# A nanobody along the tyrosine strand of Prp

A tyrosine on a beta strand, close beside a helix, offers a binder an aromatic ring, a hydroxyl and a stretch of backbone to pair with. It marks this site on ribosomal processing cysteine protease Prp from an unclassified Veillonella.

The target sequence, possibly one domain of the protein: MTHIDVKRNRLGQIVECYFRGHAEAGPYGEDIVCAAISMLSQTSILGLHEVAKQSMEYHIEDGELDILLSEPITERGQTILETMLLGIKNVADQYSDFVRVSEQ

The starting nanobody (VHH): QVKLEESGGGSVQAGGSLRLSCAASGHTDSIFYMGWFRQVPGKEREGVARIIRRSGRTWYADSVRDRFTISQDNAKNTVYLQMNSLKLEDTAIYYCTLRESSKGGLKLSGNVWGQGTQVTVSS

Predicted complex (target, then binder):
Amino acid sequence: MTHIDVKRNRLGQIVECYFRGHAEAGPYGEDIVCAAISMLSQTSILGLHEVAKQSMEYHIEDGELDILLSEPITERGQTILETMLLGIKNVADQYSDFVRVSEQ
Amino acid sequence: QVKLEESGGGSVQAGGSLRLSCAASGHTDSIFYMGWFRQVPGKEREGVARIIRRSGRTWYADSVRDRFTISQDNAKNTVYLQMNSLKLEDTAIYYCTLRESSKGGLKLSGNVWGQGTQVTVSS
Repeated sequence: MTHIDVKRNRLGQIVECYFRGHAEAGPYGEDIVCAAISMLSQTSILGLHEVAKQSMEYHIEDGELDILLSEPITERGQTILETMLLGIKNVADQYSDFVRVSEQ
Repeated sequence: QVKLEESGGGSVQAGGSLRLSCAASGHTDSIFYMGWFRQVPGKEREGVARIIRRSGRTWYADSVRDRFTISQDNAKNTVYLQMNSLKLEDTAIYYCTLRESSKGGLKLSGNVWGQGTQVTVSS
């Protein structure tokens, strides 16, 4: 099961994202759910860093990924993160035994 | 370069408490999280607790949840592990660790490790 925890500030902006665990949605080398979540999260880090120029700290390791935004919070960064979250929720809707999203 | 120094280990009877400390020194500007692993000889290291420096968000292994508490004093670059209700199975070498924030791209970072401090729980 992959858990995605999303924290929003009082303005409703996404400020923190935490990814934990592996989806385990397939046999050896065929976990397409894990691959989809990994691409969404890592592409979003690249987008935040290179396209939005959003100030942030992030960390990637096996089975774990953390994104913490720094002020100023940019509209382009929010567009990237909201798009990422839509994609993750779409995967979670289709593979609910393997992906869970919690928002705060 | 970053160095870690653990302290506070020792022997205690089951049901007792210990508090571990770990101070980071050197170039500490990019610390993302600090935490603790433990190792029983002949077994792999297992994660115990972590705290993200900026957010204060914590994680605990299921075997220690509600008994151990990790905390930080960022002015001193130090984390503490309060270990309550200690059990025989908590006997291990406890290693402090840290991980730095990633810098540019999708670069994976590695852990920095302390020397370890022995915790021994006896009946």

All structures here are computer models, and every effect on binding is predicted from them rather than measured. Residues are numbered sequentially along each chain, not by an antibody scheme. Mutations are always in the nanobody, and each mutant is compared with the template, the best design so far.

## The strand face and the loops that cover it

The first mutant combines p.Arg54Tyr and p.Arg57His in the CDR2 loop. Arg54 lies against the target's Glu57 and Leu68, hydrogen bonding to Ser70 and the backbone of Leu68 and Leu69. Arg57 touches Prp's Tyr18 and forms a salt bridge with Asp5.

The pair is predicted to impair binding. The mutant cannot be placed reliably, so its contacts are unknown, but it may miss the arginines' reach and charge.

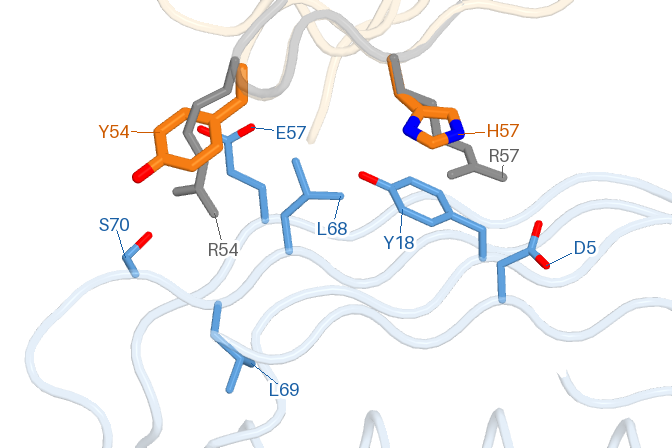
p.Arg54Tyr and p.Arg57His overlaid on the template's pose near Prp's Asp5, Tyr18, Glu57 and Leu68, with old side chains gray, new ones orange and target residues blue. Dashes in these pictures mark polar contacts in a single prediction; a bond that most other predictions lack is treated as absent in the text.

Next come p.Phe32Met and p.Gly105Glu. In CDR1, Phe32 rests on a target patch made of Glu57, Tyr58, His59, Asp66 and Leu68. In CDR3, the Gly105 backbone hydrogen bonds to Prp's Tyr58.

The result is a predicted loss, with no dependable model of the complex. Removing the flat ring or replacing a flexible glycine with an acid could each be responsible.

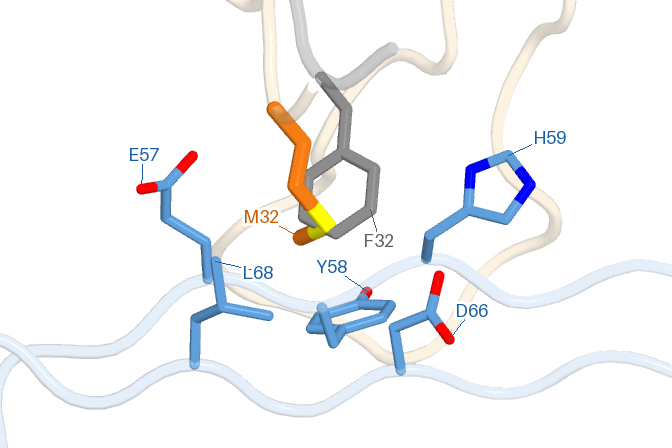
p.Phe32Met beside the target's Glu57, Tyr58, His59, Asp66 and Leu68.

Another mutant carries p.Phe32Asn, p.Ser101Trp and p.Leu108Tyr. Phe32 covers the same patch, Ser101 grazes the target's Glu57 and Tyr58, and Leu108 leans on its Ile60.

Together they are predicted to be deleterious. The binding geometry is unresolved, and the effect of a small polar residue at 32 cannot be separated from that of added bulk in CDR3.

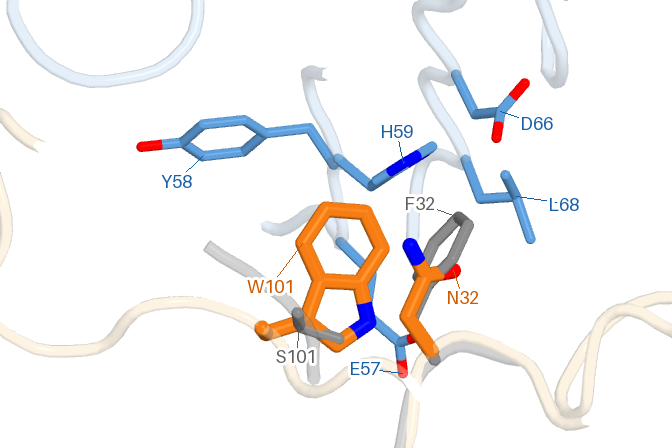
p.Phe32Asn and p.Ser101Trp overlaid on the template's pose near Prp's Glu57, Tyr58 and His59.

The mutations p.Phe32Tyr, p.Tyr33Pro and p.Ser102Thr arrive together. Next to Phe32, Tyr33 contacts the target's His59 and hydrogen bonds to Glu61. Ser102 sits against Prp's Tyr58, pairing with it backbone to backbone.

This set is predicted to impair binding, and no trustworthy pose emerges. Proline lacks tyrosine's hydroxyl and may distort CDR1, though any of the three changes could contribute.

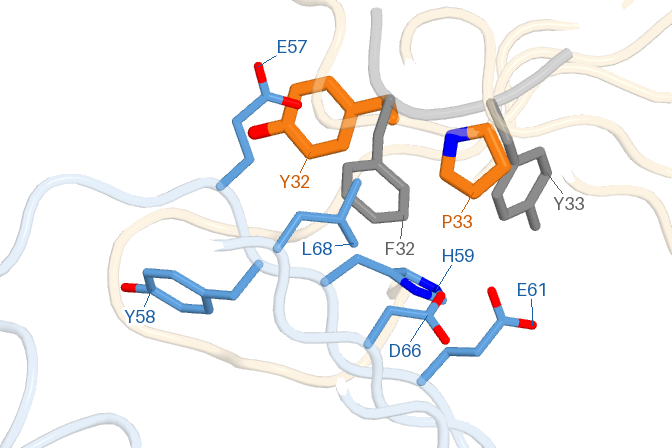
p.Phe32Tyr and p.Tyr33Pro superimposed on the template's pose by the target's Tyr58, His59 and Glu61.

Back in CDR2, p.Arg50Tyr joins p.Arg54Tyr. Arg50 forms a salt bridge with Prp's Glu64 but also sits near its like-charged Arg20. Arg54 supplies the hydrogen bonds to the target's Leu68–Ser70 segment.

A loss is predicted, and the nanobody's placement is uncertain. Any relief from charge repulsion is perhaps outweighed by giving up the arginines' polar contacts.

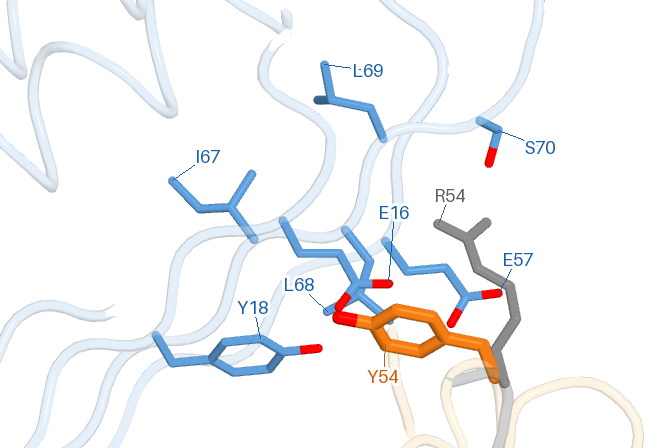
p.Arg54Tyr overlaid on the template's pose near Prp's Glu57, Leu68, Leu69 and Ser70.

## Across the strands, from Ile60 to Tyr18

On its own, p.Leu108Arg replaces the CDR3 leucine that touches the target's Ile60.

The predicted gain is large, and this mutant becomes the template. Arg108 keeps the Ile60 contact, extends along Prp's Glu61 and forms a salt bridge with Asp62. Arginine probably suits this spot because its hydrocarbon stem can stand in for leucine while its charged tip reaches an acidic loop.

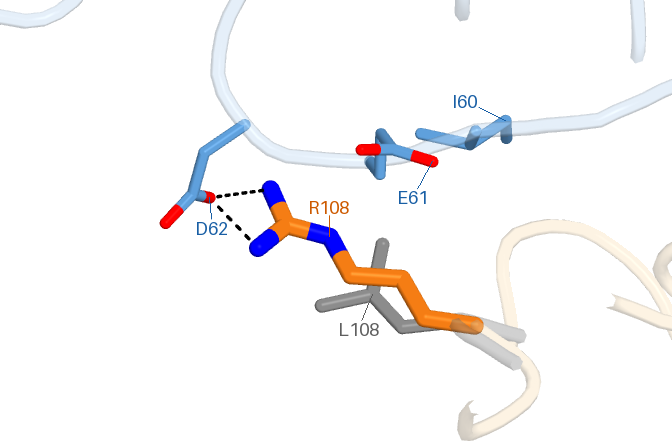
p.Leu108Arg with the target's Ile60, Glu61 and Asp62.

Now p.Phe32Tyr is tested alone, adding only a hydroxyl to the ring that covers Prp's Glu57–His59 stretch, Asp66 and Leu68.

It is predicted to be strongly deleterious. Without a reliable complex the cause stays unseen, but the patch may have no room for the hydroxyl, or no partner to compensate for burying it.

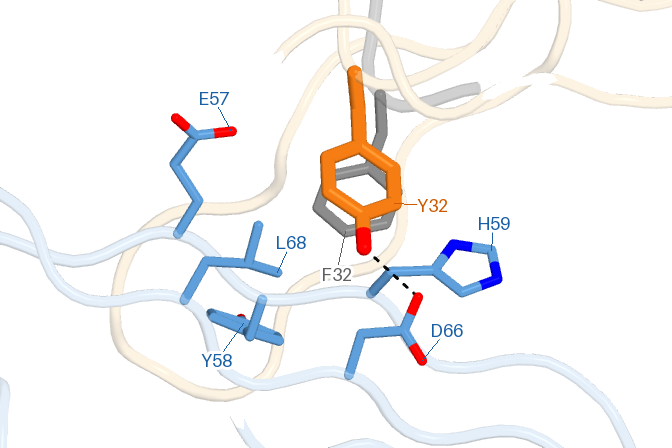
p.Phe32Tyr among Prp's Glu57, Tyr58, His59, Asp66 and Leu68.

The next mutant pairs p.Arg54Phe with p.Leu106Asn. Arg54 bonds to the target's Leu68–Ser70 segment, while Leu106 nestles against its Ile60 and the helix residues Gln42, Ile45 and Leu46.

A large loss is predicted, and modelling settles on no clear arrangement. Both changes look chemically costly: phenylalanine cannot make arginine's hydrogen bonds, and asparagine is a poor match for a mostly hydrophobic surface.

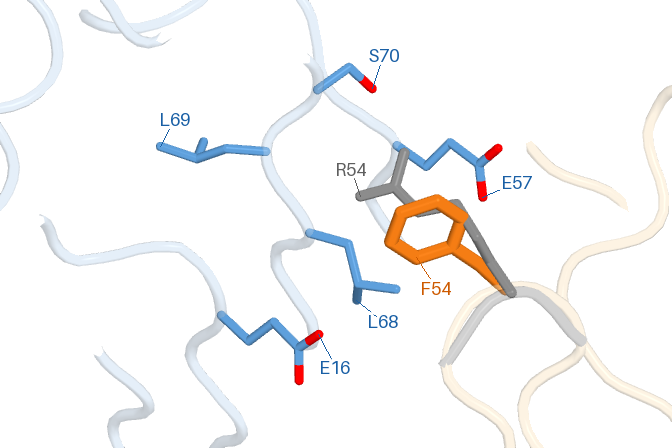
p.Arg54Phe superimposed on the template's pose by the target's Glu57, Leu68 and Ser70.

With p.Arg57Tyr and p.Ser101Ala, the residues replaced are the arginine at Prp's Asp5 and Tyr18 and the serine that skims its Glu57 and Tyr58.

The combination is predicted to improve binding, and both mutations are carried forward. Tyr57 still lies against Asp5 and Tyr18, with a hydrogen bond to Asp5 replacing the salt bridge. Elsewhere, the nanobody's Ile52 reaches the target's Asp66, and Arg54 slips off its Glu57. Since Ala101 hardly meets Prp, the tyrosine is the likelier contributor, though it is not tested alone.

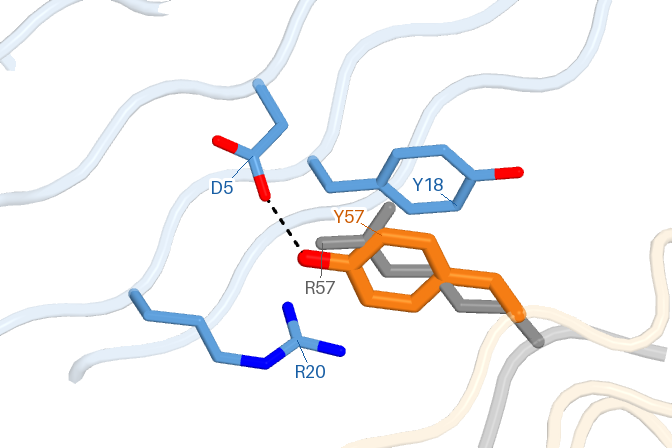
p.Arg57Tyr beside the target's Asp5, Tyr18 and Arg20.

## CDR3 along the Tyr58 strand

Two serines change in p.Ser102Val and p.Ser109Gly. In this template, Ser102 pairs with Prp's Tyr58 and also hydrogen bonds to the backbone of its Ile60. Ser109 has no consistent partner on the target.

These mutations are predicted to be deleterious. Val102 preserves the Tyr58 contacts but has no hydroxyl for Ile60, which may explain the cost. The nanobody's Arg99 and Arg108 also lose their packing against the target's Glu61 and Ile60, respectively.

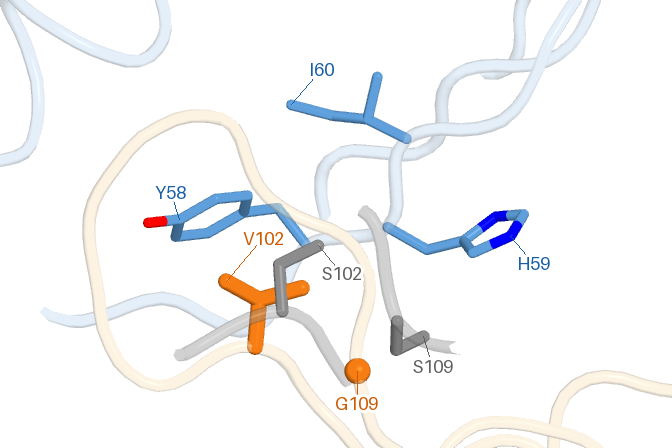
p.Ser102Val and p.Ser109Gly along Prp's Tyr58, His59 and Ile60.

The same p.Ser102Val and p.Ser109Gly are then combined with p.Arg99Gly. Arg99 lies across the target's His59 and Glu61, forming a salt bridge with the latter.

This trio is predicted to be beneficial, and all three enter the template. Val102 still pairs with Tyr58, and the new glycines only brush the target. Prp's Glu61 finds other support, gaining a salt bridge from Arg50 and packing from Tyr33. Arg54 returns to the target's Glu57 but drops its bond to the Leu68 backbone, and Arg108 again leaves Ile60.

Only p.Arg99Gly separates this mutant from the previous one, so it earns the credit in this background. Removing a long side chain plausibly lets its neighbours settle around Glu61.

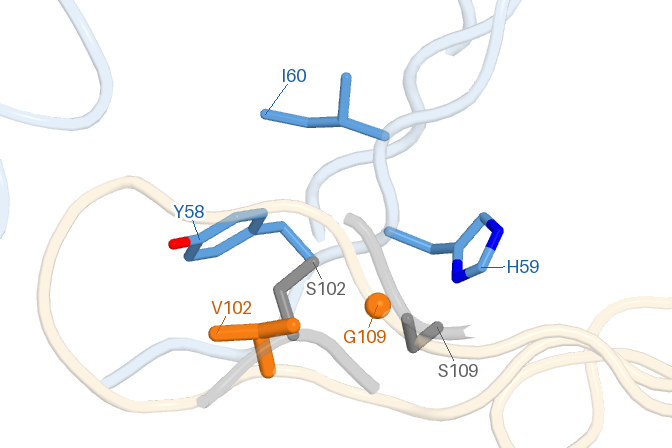
p.Ser102Val and p.Ser109Gly in the triple mutant, with the target's Tyr58, His59 and Ile60.

## Where the strand meets the helix

The mutations p.Phe32Leu and p.Leu106Glu alter two hydrophobic contacts. Phe32 occupies its strand patch, while Leu106 touches Gln42, Ile45 and Leu46 on Prp's helix and bonds to Tyr58 through its own backbone.

The outcome is a predicted loss. Leu32 reaches the same residues as phenylalanine, but Glu106 makes no lasting contact. The nanobody's Lys107 loses its bond to Tyr58, and Arg54 and Arg108 lose some packing, although Asn111 gains a bond to the target's His59. A charge facing the hydrophobic helix surface is the likelier problem.

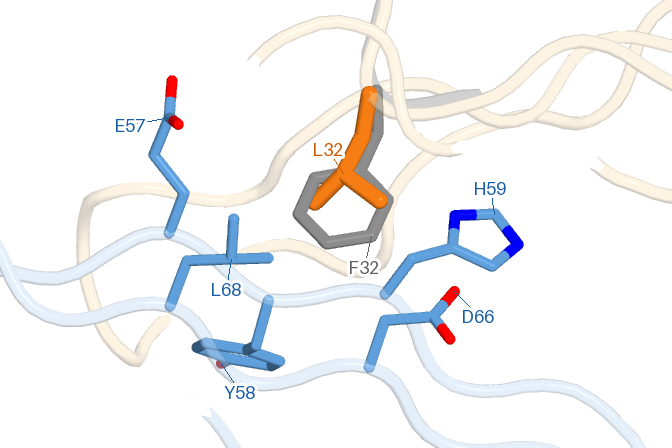
p.Phe32Leu against Prp's Glu57, Tyr58, His59, Asp66 and Leu68.

One position along CDR3, p.Lys107Asn replaces a lysine whose backbone hydrogen bonds to the target's Tyr58.

It is predicted to be neutral, so the template keeps lysine. Asn107 makes the same bond, as might be expected for a contact that does not use the side chain.

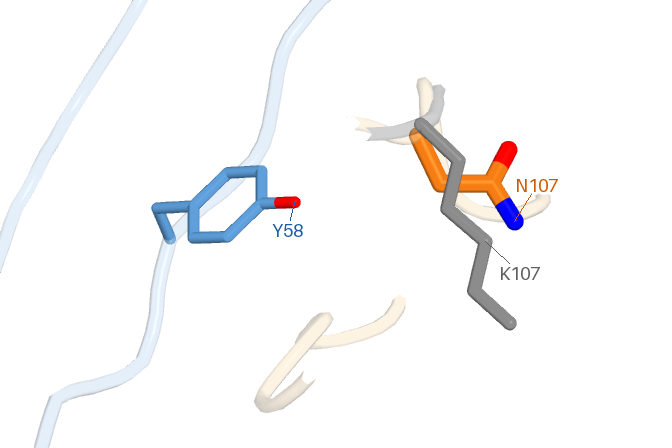
p.Lys107Asn next to the target's Tyr58.

The following mutant carries p.Gly105Pro and p.Lys107Arg. Both old residues hydrogen bond through their backbones, Gly105 to Prp's His49 and Tyr58, and Lys107 to Tyr58.

A gain is predicted, and both are kept. Pro105 now rests against His49 instead of bonding to it, and both positions retain their Tyr58 bonds. The nanobody's Gly109 gains a backbone pairing with the target's Ile60, while Arg50 loses a salt bridge to its Asp66. Proline may hold the loop in a suitable shape while adding contact surface, but its share is not isolated.

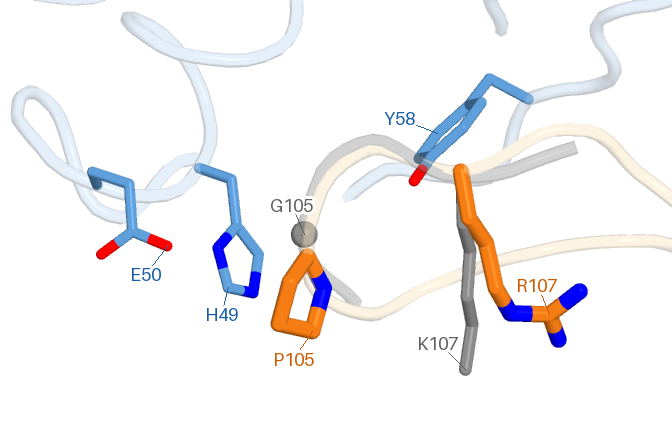
p.Gly105Pro and p.Lys107Arg near Prp's His49, Glu50 and Tyr58.

Next, p.Arg107Leu and p.Gly109Tyr change residues whose backbones bond to the target's Tyr58 and Ile60, respectively.

They are predicted to impair binding severely. Leu107 meets Prp's helix, Tyr58 and Ile60, and Tyr109 covers its Ile60 and Glu61. Yet the backbone bonds from nanobody positions 105, 107 and 109 vanish, along with some packing by Arg54 and Arg108. The new side chains seem to rearrange the loop, and their extra contact apparently does not repay the lost hydrogen bonds.

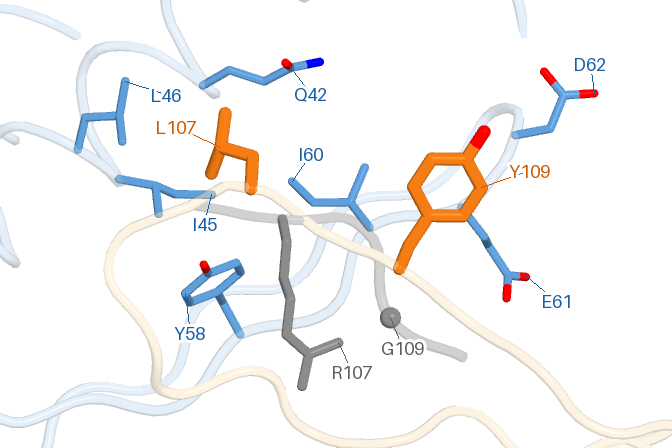
p.Arg107Leu and p.Gly109Tyr with the target's Gln42, Ile45, Leu46, Tyr58, Ile60 and Glu61.

## Around Asp5, Glu57 and His59

Two starting residues return with p.Tyr57Arg and p.Val102Ser. The nanobody's Tyr57 currently touches Prp's Asp5, Lys7 and Tyr18 and hydrogen bonds to Asp5, while Val102 pairs with its Tyr58.

The reversion is predicted to be deleterious. Arg57 restores the Asp5 salt bridge but misses Lys7, and Ser102 contacts Tyr58 without recovering its earlier Ile60 bond. Arg54 also loses its packing and salt bridge with the target's Glu57. Near the positive Lys7, a neutral ring may fit better than arginine, although either mutation could matter.

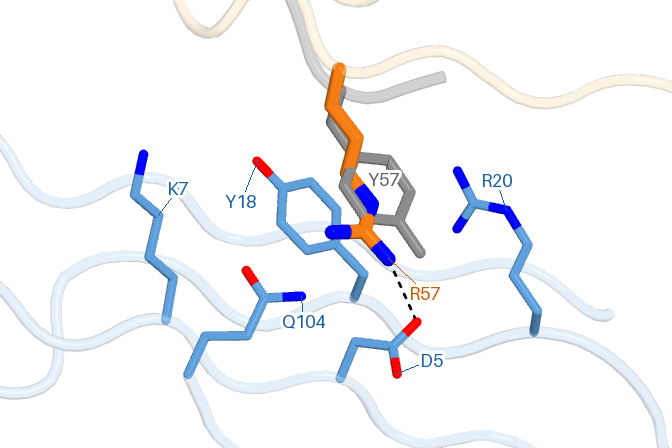
p.Tyr57Arg beside Prp's Asp5, Lys7, Tyr18 and Arg20.

Another mutant combines p.Ser30Asn and p.Lys103Arg. Ser30 makes no persistent contact with Prp, and Lys103 lies against its Glu57.

Predicted binding is essentially unchanged, and neither is adopted. Asn30 remains unengaged, while Arg103 adds a salt bridge to Glu57. That pairing may do little more than replace favorable interactions with water.

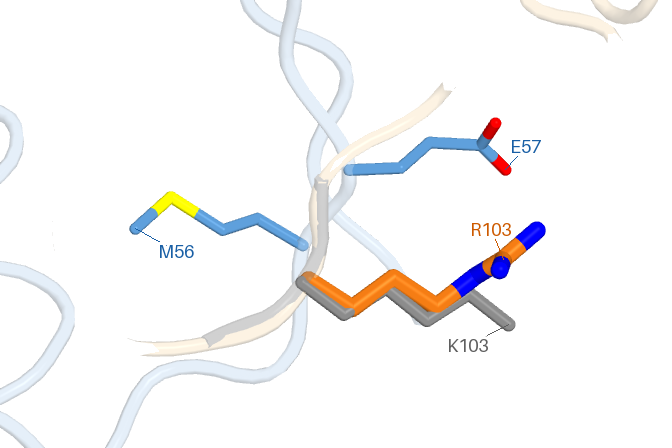
p.Lys103Arg by the target's Met56 and Glu57.

In p.Gly110Asn, a side chain is added to a glycine that only grazes Prp's His59.

The mutation is predicted to be neutral, and the template stands. Asn110 stays just as loosely associated with His59, suggesting that it adds little to the interface.

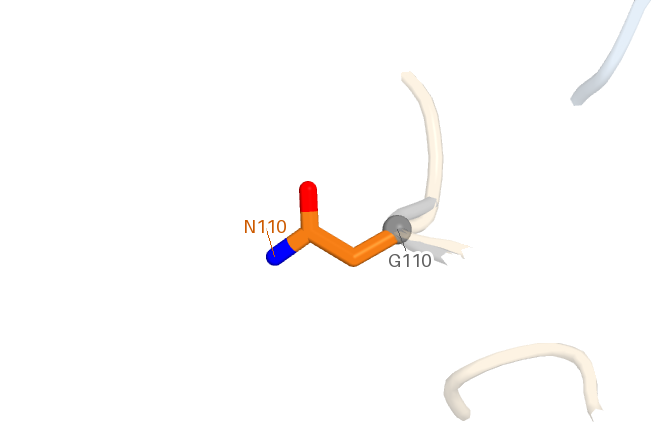
p.Gly110Asn, with no target residue near enough to be drawn.

## The interface as a whole

The best design overall is the template that emerges from p.Gly105Pro and p.Lys107Arg. It also carries p.Arg57Tyr, p.Arg99Gly, p.Ser101Ala, p.Ser102Val, p.Leu108Arg and p.Ser109Gly. Its interface is modelled with confidence, and its predicted gain over the starting nanobody is large.

Its sequence: QVKLEESGGGSVQAGGSLRLSCAASGHTDSIFYMGWFRQVPGKEREGVARIIRRSGYTWYADSVRDRFTISQDNAKNTVYLQMNSLKLEDTAIYYCTLGEAVKGPLRRGGNVWGQGTQVTVSS

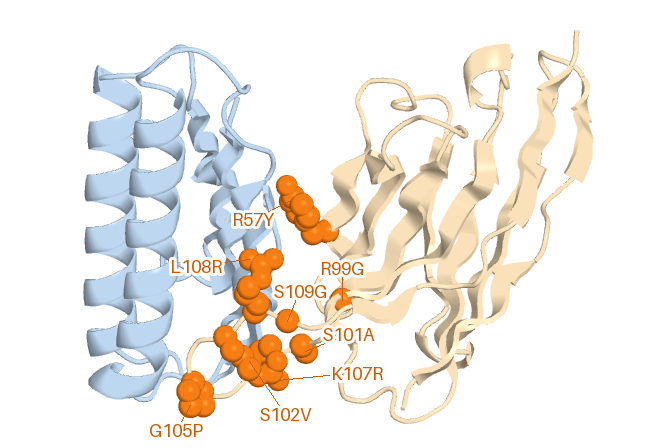
The final complex, with Prp pale blue, the nanobody pale orange and side chains that differ from the start as orange spheres.

On Prp's strand face, the predictions favor phenylalanine at nanobody position 32, with Tyr33 and Arg50 engaging the target's Glu61. They favor keeping arginine at 54 to bond with the Leu68–Ser70 segment, and placing tyrosine at 57 against Asp5 and Tyr18. Apart from phenylalanine over tyrosine at 32, these preferences rest on combined mutations.

In CDR3, the clearest preference is arginine at 108, within reach of Prp's Asp62. The models also favor a hydrophobic leucine at 106 and proline at 105 against the helix, and glycine at 99 alongside Val102 and Gly109. The loop's backbone carries much of this side of the interface through its bonds to the target's Tyr58 and Ile60.

The predictions argue against a hydroxyl on the ring at 32 and, less directly, against aromatics at 54, polar or acidic residues at 106, and hydrophobic bulk at 107 and 109 that displaces those backbone bonds.